# Interface changes in a nanobody designed against a Nasonia SKP1 component

The target is a SKP1 component POZ domain-containing protein from the wasp Nasonia vitripennis, possibly a single domain of it. The site consists mainly of helices, bordered by a loop.

Target sequence: MYVYALLQMSQVKLVSNDGVRFTVDSEIVKKCMKTVKNLFDGLGKFEPEEEIPIPVVNGEILKKVMDWVIHHKGEPPFYQEVRDIREWDKNFLEVDDETLSDIIEAANYLEMGDLLQLCYVHTWRDK

Starting nanobody (VHH) sequence: QVQLQESGGGLVQAGGSLRLSCAASGYSISTLNMGWYRQAPGKEREFVAAITFQGVPDYADSVKGRFTISRDNAKNTVYLQMNSLKPEDTAVYYCAAGRLLDPGPRYWGQGTQVTVSS

Structure prediction before any mutation:
């Protein structure tokens, strides 16, 4: 019984299109990545150490996405508690247009609604 | 399609307050990002504030702490509360709207003049 409970606290690996792996607590990514949550829910049972390929972005971009996820872990989503964009998020989004476009593509693929909102409202600053 | 009409501009003394309104018609703002820009004579239009469809606001550094953007989806209206106004806030203020997947604002109002006297 106790051993099975420990197995249910599993890690997942997100794998970029160039093979870079990011190991993370599945509960963290399921909260902010609807694509990952749907995969877990759809399988009925999810094997520990399952690799989830993220074909739309390379390891550099996936690392940036994971940095955002870890920084905001434990925070409620915007639909539960609306808050101002923070200085950390502004600095995170101060990237060139190609990098921002890649982050948007990742957030869209992973269905990361909060990150996606921040990316799009950030584009308004240069208009 | 979406039509935006600003109101609430005028003349105010430095340190004063104004509240701008942007009434939208032709489309519900409930799925739109909304924002405010301003343009002073001889200057380029600049970003003032934006608010996502779920209510996450962002502000230009020059107005943060003094201006508050808000939305009332039931009234199809966006507001800009401007406090502690300064002469450098003098400009024509434009309401803007964009869909989530647009790369920025797509629809613009006609603008309302705000003049801050010293």

All structures, and all gains and losses described, are computational estimates rather than measurements. Numbering is sequential along each chain and follows no antibody scheme. Each trial modifies, and is compared with, the best design so far, called the template.

## CDR2, CDR3 and the surface around target Trp124

In trial 1, changing binder Asp58 to Leu and Pro105 to Leu is predicted to reduce affinity. Asp58, in CDR2, touches target Ile85 and forms a salt bridge with Arg125. Leucine cannot pair with that charge and, in a different binding orientation, meets target Gln80, Glu81 and Val121. In CDR3, position 105 keeps target Trp124 but loses Lys127. Either change could be responsible.

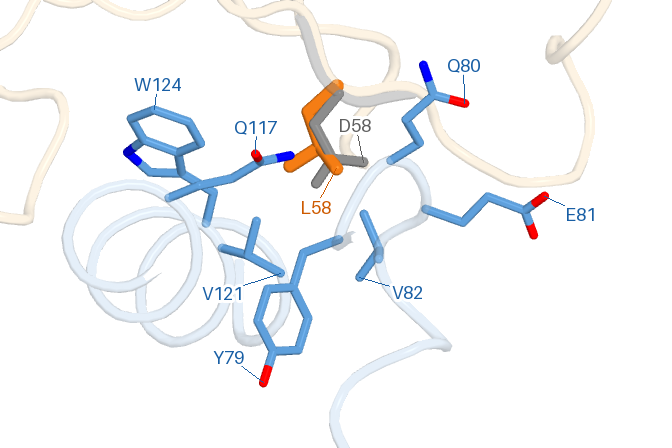
Binder Asp58 to Leu near target Gln80, Glu81 and Val121, with the old binder overlaid on the new pose (old side chain gray, new orange, target residues blue). Each close-up shows one of several predicted models, with close polar atoms joined by dashes; the text goes by what most predictions agree on, which may be fewer bonds.

Following the CDR3 changes Gly98 to Ala and Gly104 to Ala in trial 2, the complex shows improved predicted binding. Both glycines only graze the target, whereas Ala98 rests against target Trp124 and Ala104 against target Lys127. The binder shifts, gaining hydrogen bonds from its Leu100 and Leu101 backbone to target Tyr120 and Ser101, respectively, while its Thr52 leaves target Gln117 and Val121. The added methyl groups may fill small gaps and stiffen the loop. Both alanines enter the template.

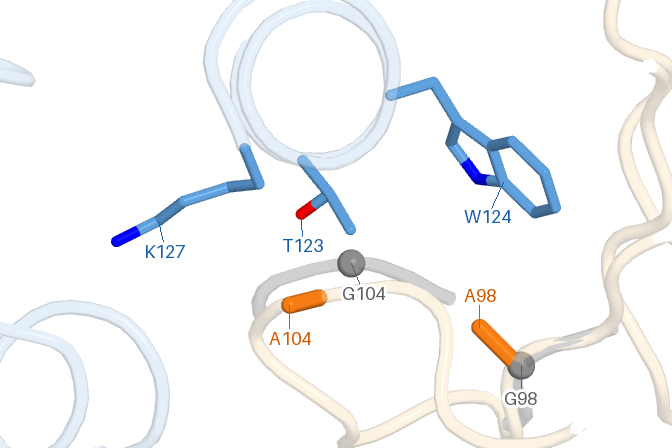
Binder Gly98 to Ala and Gly104 to Ala near target Thr123, Trp124 and Lys127, with the old binder overlaid on the new pose.

## CDR1 and CDR3 beside target Tyr120 and Trp124

After binder Gly35 to Arg and Leu100 to Val in trial 3, the modelled interface is much less stable. In the template, Gly35 of CDR1 lies at the edge of target Trp124, and the binder's Leu100 backbone bonds to target Tyr120. The variant cannot be placed reliably, so crowding by the long, charged arginine is only a conjecture.

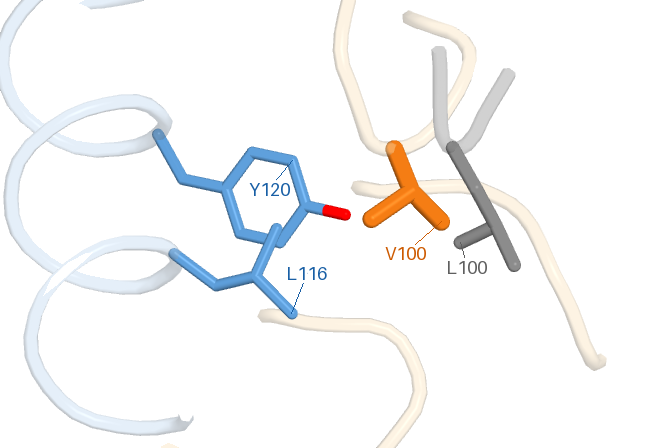
Binder Leu100 to Val near target Leu116 and Tyr120, with the variant overlaid on the template's pose.

Trial 4 sets binder Asn33 to Asp and Ala98 to Gly against the template: predicted binding is far weaker. Both original side chains touch target Trp124, and no dependable arrangement emerges for the variant. Adding a charge beside the indole ring while removing a methyl group may undermine this patch.

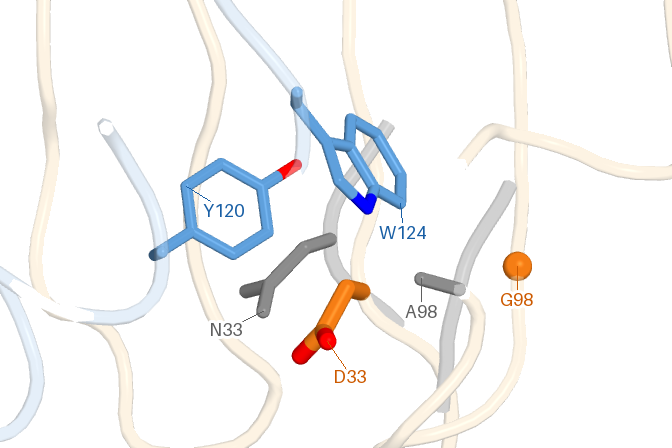
Binder Asn33 to Asp and Ala98 to Gly near target Tyr120 and Trp124.

In trial 5, incorporating binder Gly35 to Trp and Pro105 to Gly is expected to reduce affinity sharply. The template's proline lies against target Thr123 and Trp124, but the variant's position on the target is uncertain. Excess bulk at 35 and a looser CDR3 are both possible causes.

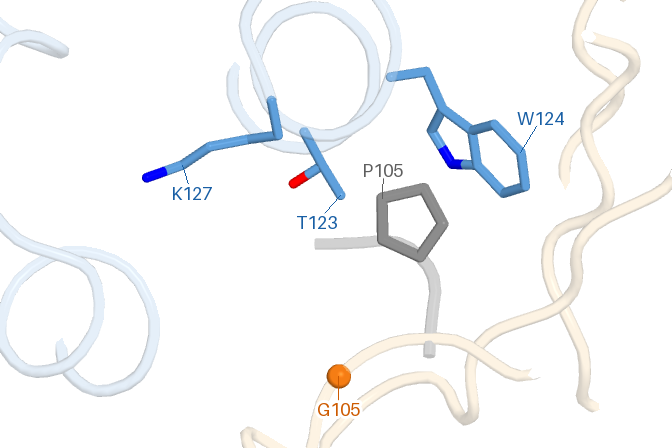
Binder Pro105 to Gly near target Thr123, Trp124 and Lys127, with the variant overlaid on the template's pose.

Following binder Asn33 to Asp and Ala104 to Gly in trial 6, the complex shows impaired predicted binding. Asp33 still meets target Trp124, but Gly104 gives up target Lys127. Target Tyr120 loses its bond to the binder's Leu100 backbone and engages binder Ala50 and Asp58. The loss is milder than in trial 4, which shares Asp33, suggesting that Ala98 matters more than Ala104 in this background.

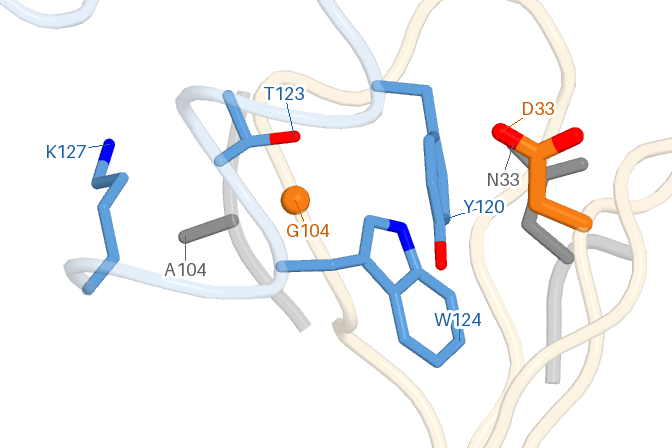
Binder Asn33 to Asp and Ala104 to Gly near target Tyr120, Thr123, Trp124 and Lys127.

## CDR contacts across the helical face

After binder Asp58 to Phe and Leu100 to Ile in trial 7, the modelled interface is much more stable. Position 58 exchanges its salt bridge for packing across target Tyr120, Val121, Trp124 and Arg125. A broad ring plausibly suits this largely nonpolar surface better than a carboxylate or the leucine of trial 1. Binder Ile100 preserves the backbone bond to target Tyr120 and also reaches Asn108. Elsewhere, binder Phe53 and Val56 pick up target Leu116 and Tyr79, respectively. The two changes cannot be credited separately, and both enter the template.

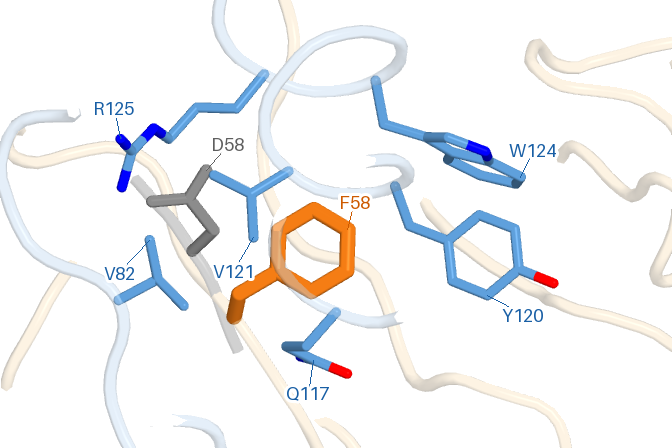
Binder Asp58 to Phe near target Tyr120, Val121, Trp124 and Arg125.

Trial 8 compares binder Leu101 to Gln and Pro105 to Trp with the new template: computed binding is far weaker. Gln101 keeps the backbone bond to target Ser101 and adds a hydrogen bond to Glu105, but loses the nonpolar contact with Ile104. Binder Trp105 still touches target Trp124, while framework residues Tyr37 and Phe47 no longer pack against it. The larger side chain may be displacing the framework.

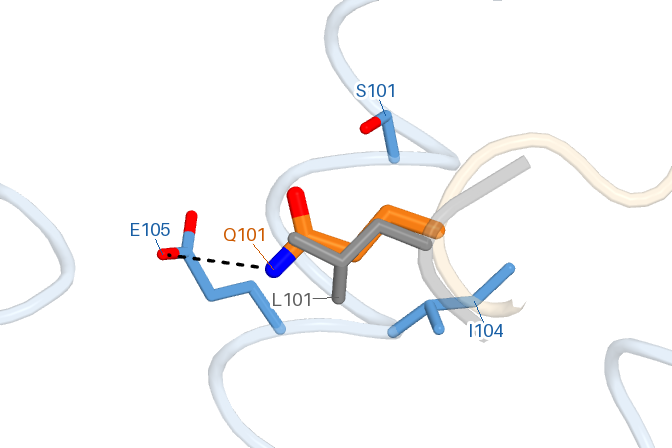
Binder Leu101 to Gln near target Ser101, Ile104 and Glu105.

In trial 9, incorporating binder Asn33 to Val and Phe58 to Ile is predicted to lower affinity greatly. Valine retains the asparagine's partners, target Tyr120 and Trp124. Isoleucine touches target Glu81, Tyr120 and Val121 but misses Trp124 and Arg125, suggesting that hydrophobicity without the ring's reach is insufficient.

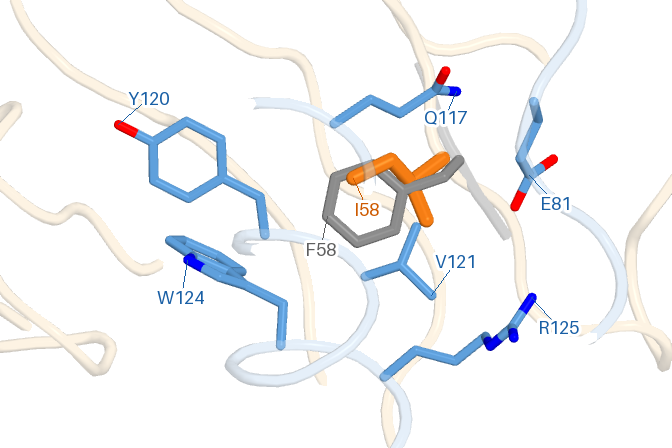
Binder Phe58 to Ile near target Glu81, Tyr120, Val121, Trp124 and Arg125.

Following binder Gly35 to Thr and Phe53 to Leu in trial 10, the complex shows severely impaired predicted binding. Threonine, like glycine, only skims target Trp124. In CDR2, Leu53 loses target Leu116 and finds no steady replacement. The binder shifts, and its Tyr37, Thr52 and Phe58 lose packing with target Trp124, Tyr120 and Arg125, respectively. Either change might unseat it.

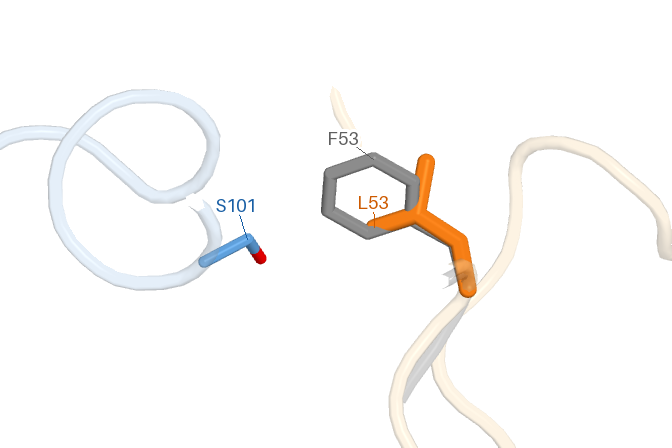
Binder Phe53 to Leu shown with target Ser101, with the old binder overlaid on the new pose.

After binder Leu101 to Gln and Pro105 to Leu in trial 11, the modelled interface is less stable. Gln101 retains only its backbone bond to target Ser101, while Leu105 stays on target Trp124. Binder Phe58 and Ile100 lose target Arg125 and Asn108, respectively, and the bond from binder Pro103 to target Thr123 disappears. The penalty is smaller than in trial 8, so alongside Gln101, leucine appears less disruptive than tryptophan at 105.

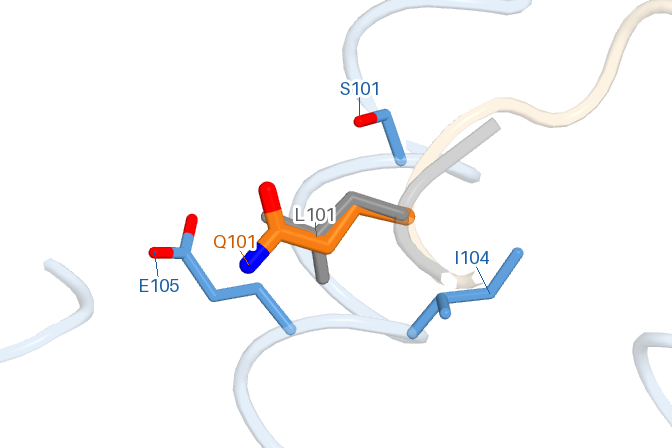
Binder Leu101 to Gln beside target Ser101, Ile104 and Glu105.

Trial 12 sets binder Gly35 to Pro and Ala104 to Ser against the template: predicted binding is far weaker. Pro35 gains packing with target Trp124 as binder Tyr37 loses it. Position 104, only a glancing contact in this template, remains so as serine. Binder Phe53 and Val56 also release target Leu116 and Tyr79. Proline may distort the backbone at a position suited to glycine.

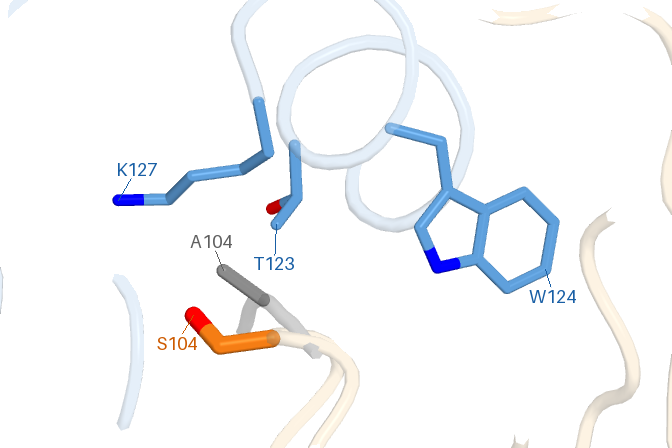
Binder Ala104 to Ser near target Thr123, Trp124 and Lys127.

## Binder Asn33 and the CDR2 strand

In trial 13, incorporating binder Asn33 to Ser and Tyr59 to Thr is expected to reduce affinity substantially. The shorter serine keeps target Tyr120 but loses Trp124. Thr59 makes a backbone hydrogen bond to target Arg125, which the tyrosine scarcely contacts, yet binder Phe58 leaves that arginine. The new bond apparently fails to offset the lost packing.

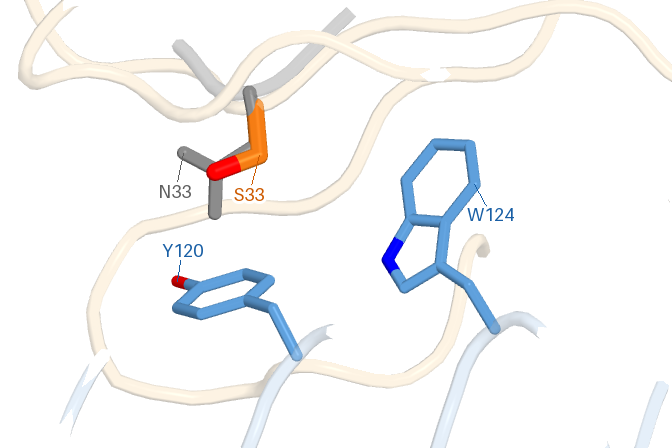
Binder Asn33 to Ser near target Tyr120 and Trp124.

Following binder Phe58 to Pro and Pro105 to Ser in trial 14, the complex shows greatly impaired predicted binding. Both original residues rest on target Trp124, and the variant has no trustworthy bound structure. Losing the aromatic ring, disturbing the CDR2 strand or loosening CDR3 could each contribute.

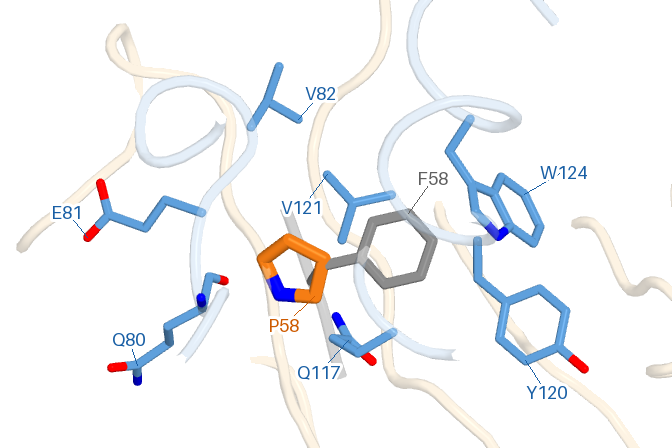
Binder Phe58 to Pro near target Glu81, Tyr120, Val121 and Trp124.

After binder Asn33 to Ile and Pro57 to Ile in trial 15, the modelled interface is much less stable. Ile33 keeps target Tyr120 and Trp124. Whereas Pro57 only brushes target Gln117, Ile57 forms a backbone-to-backbone hydrogen bond with target Gln80. CDR2 gains further hydrogen bonds, but binder Val56, Ile100 and Leu101 lose their links to target Tyr79, Asn108 and Ser101, respectively. This mixed exchange does not clearly explain so large a loss.

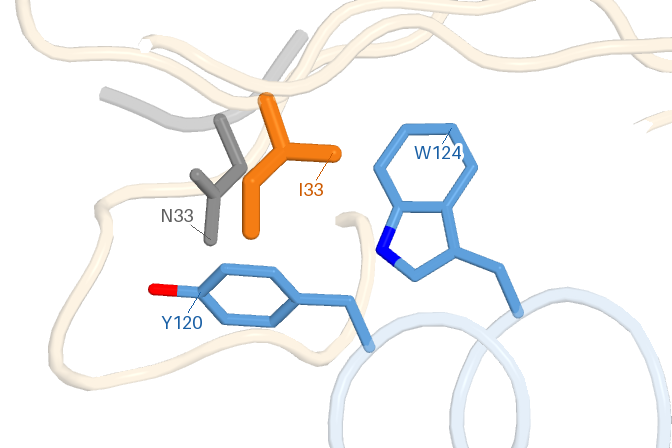
Binder Asn33 to Ile near target Tyr120 and Trp124.

## The interface as a whole

The best design overall comes from trial 7 and carries Asp58 to Phe, Gly98 to Ala, Leu100 to Ile and Gly104 to Ala. Its interface is confidently modelled, and its predicted binding is far better than that of the starting nanobody.

Final nanobody sequence: QVQLQESGGGLVQAGGSLRLSCAASGYSISTLNMGWYRQAPGKEREFVAAITFQGVPFYADSVKGRFTISRDNAKNTVYLQMNSLKPEDTAVYYCAAARILDPAPRYWGQGTQVTVSS

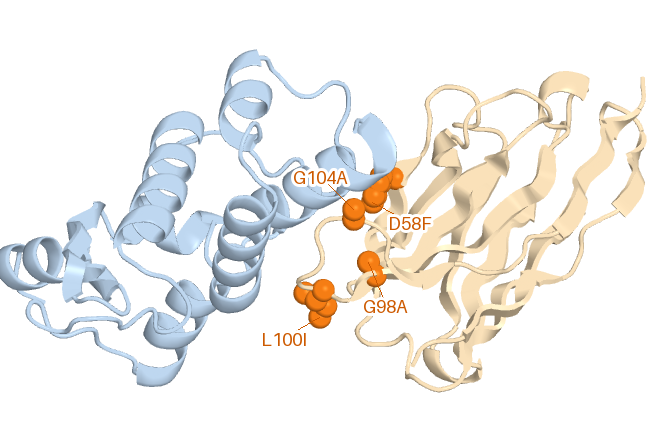
The whole final complex, with the target pale blue, the binder pale orange and side chains that differ from the start as orange spheres.

The predictions favor a binder that surrounds target Trp124 and covers neighbouring Tyr120. Binder Tyr37, Phe47 and Phe58 supply aromatic packing around the tryptophan, complemented by the compact Asn33, Ala50, Ala96, Ala98 and Pro105. In CDR3, they favor alanine at 98 and 104, with aliphatic Ile100 and Leu101 reaching target Asn108 and Ile104. The backbone at binder positions 100, 101 and 103 should stay placed to bond with target Tyr120, Ser101 and Thr123.

The predictions disfavor enlarging binder Gly35, replacing Asn33 or Pro105, removing the ring at 58 or placing polar glutamine at 101. Because every change is tested with a partner, these preferences rest on recurring patterns. Extra hydrogen bonds appear to be a poor trade when they cost packing around target Trp124 or along CDR3.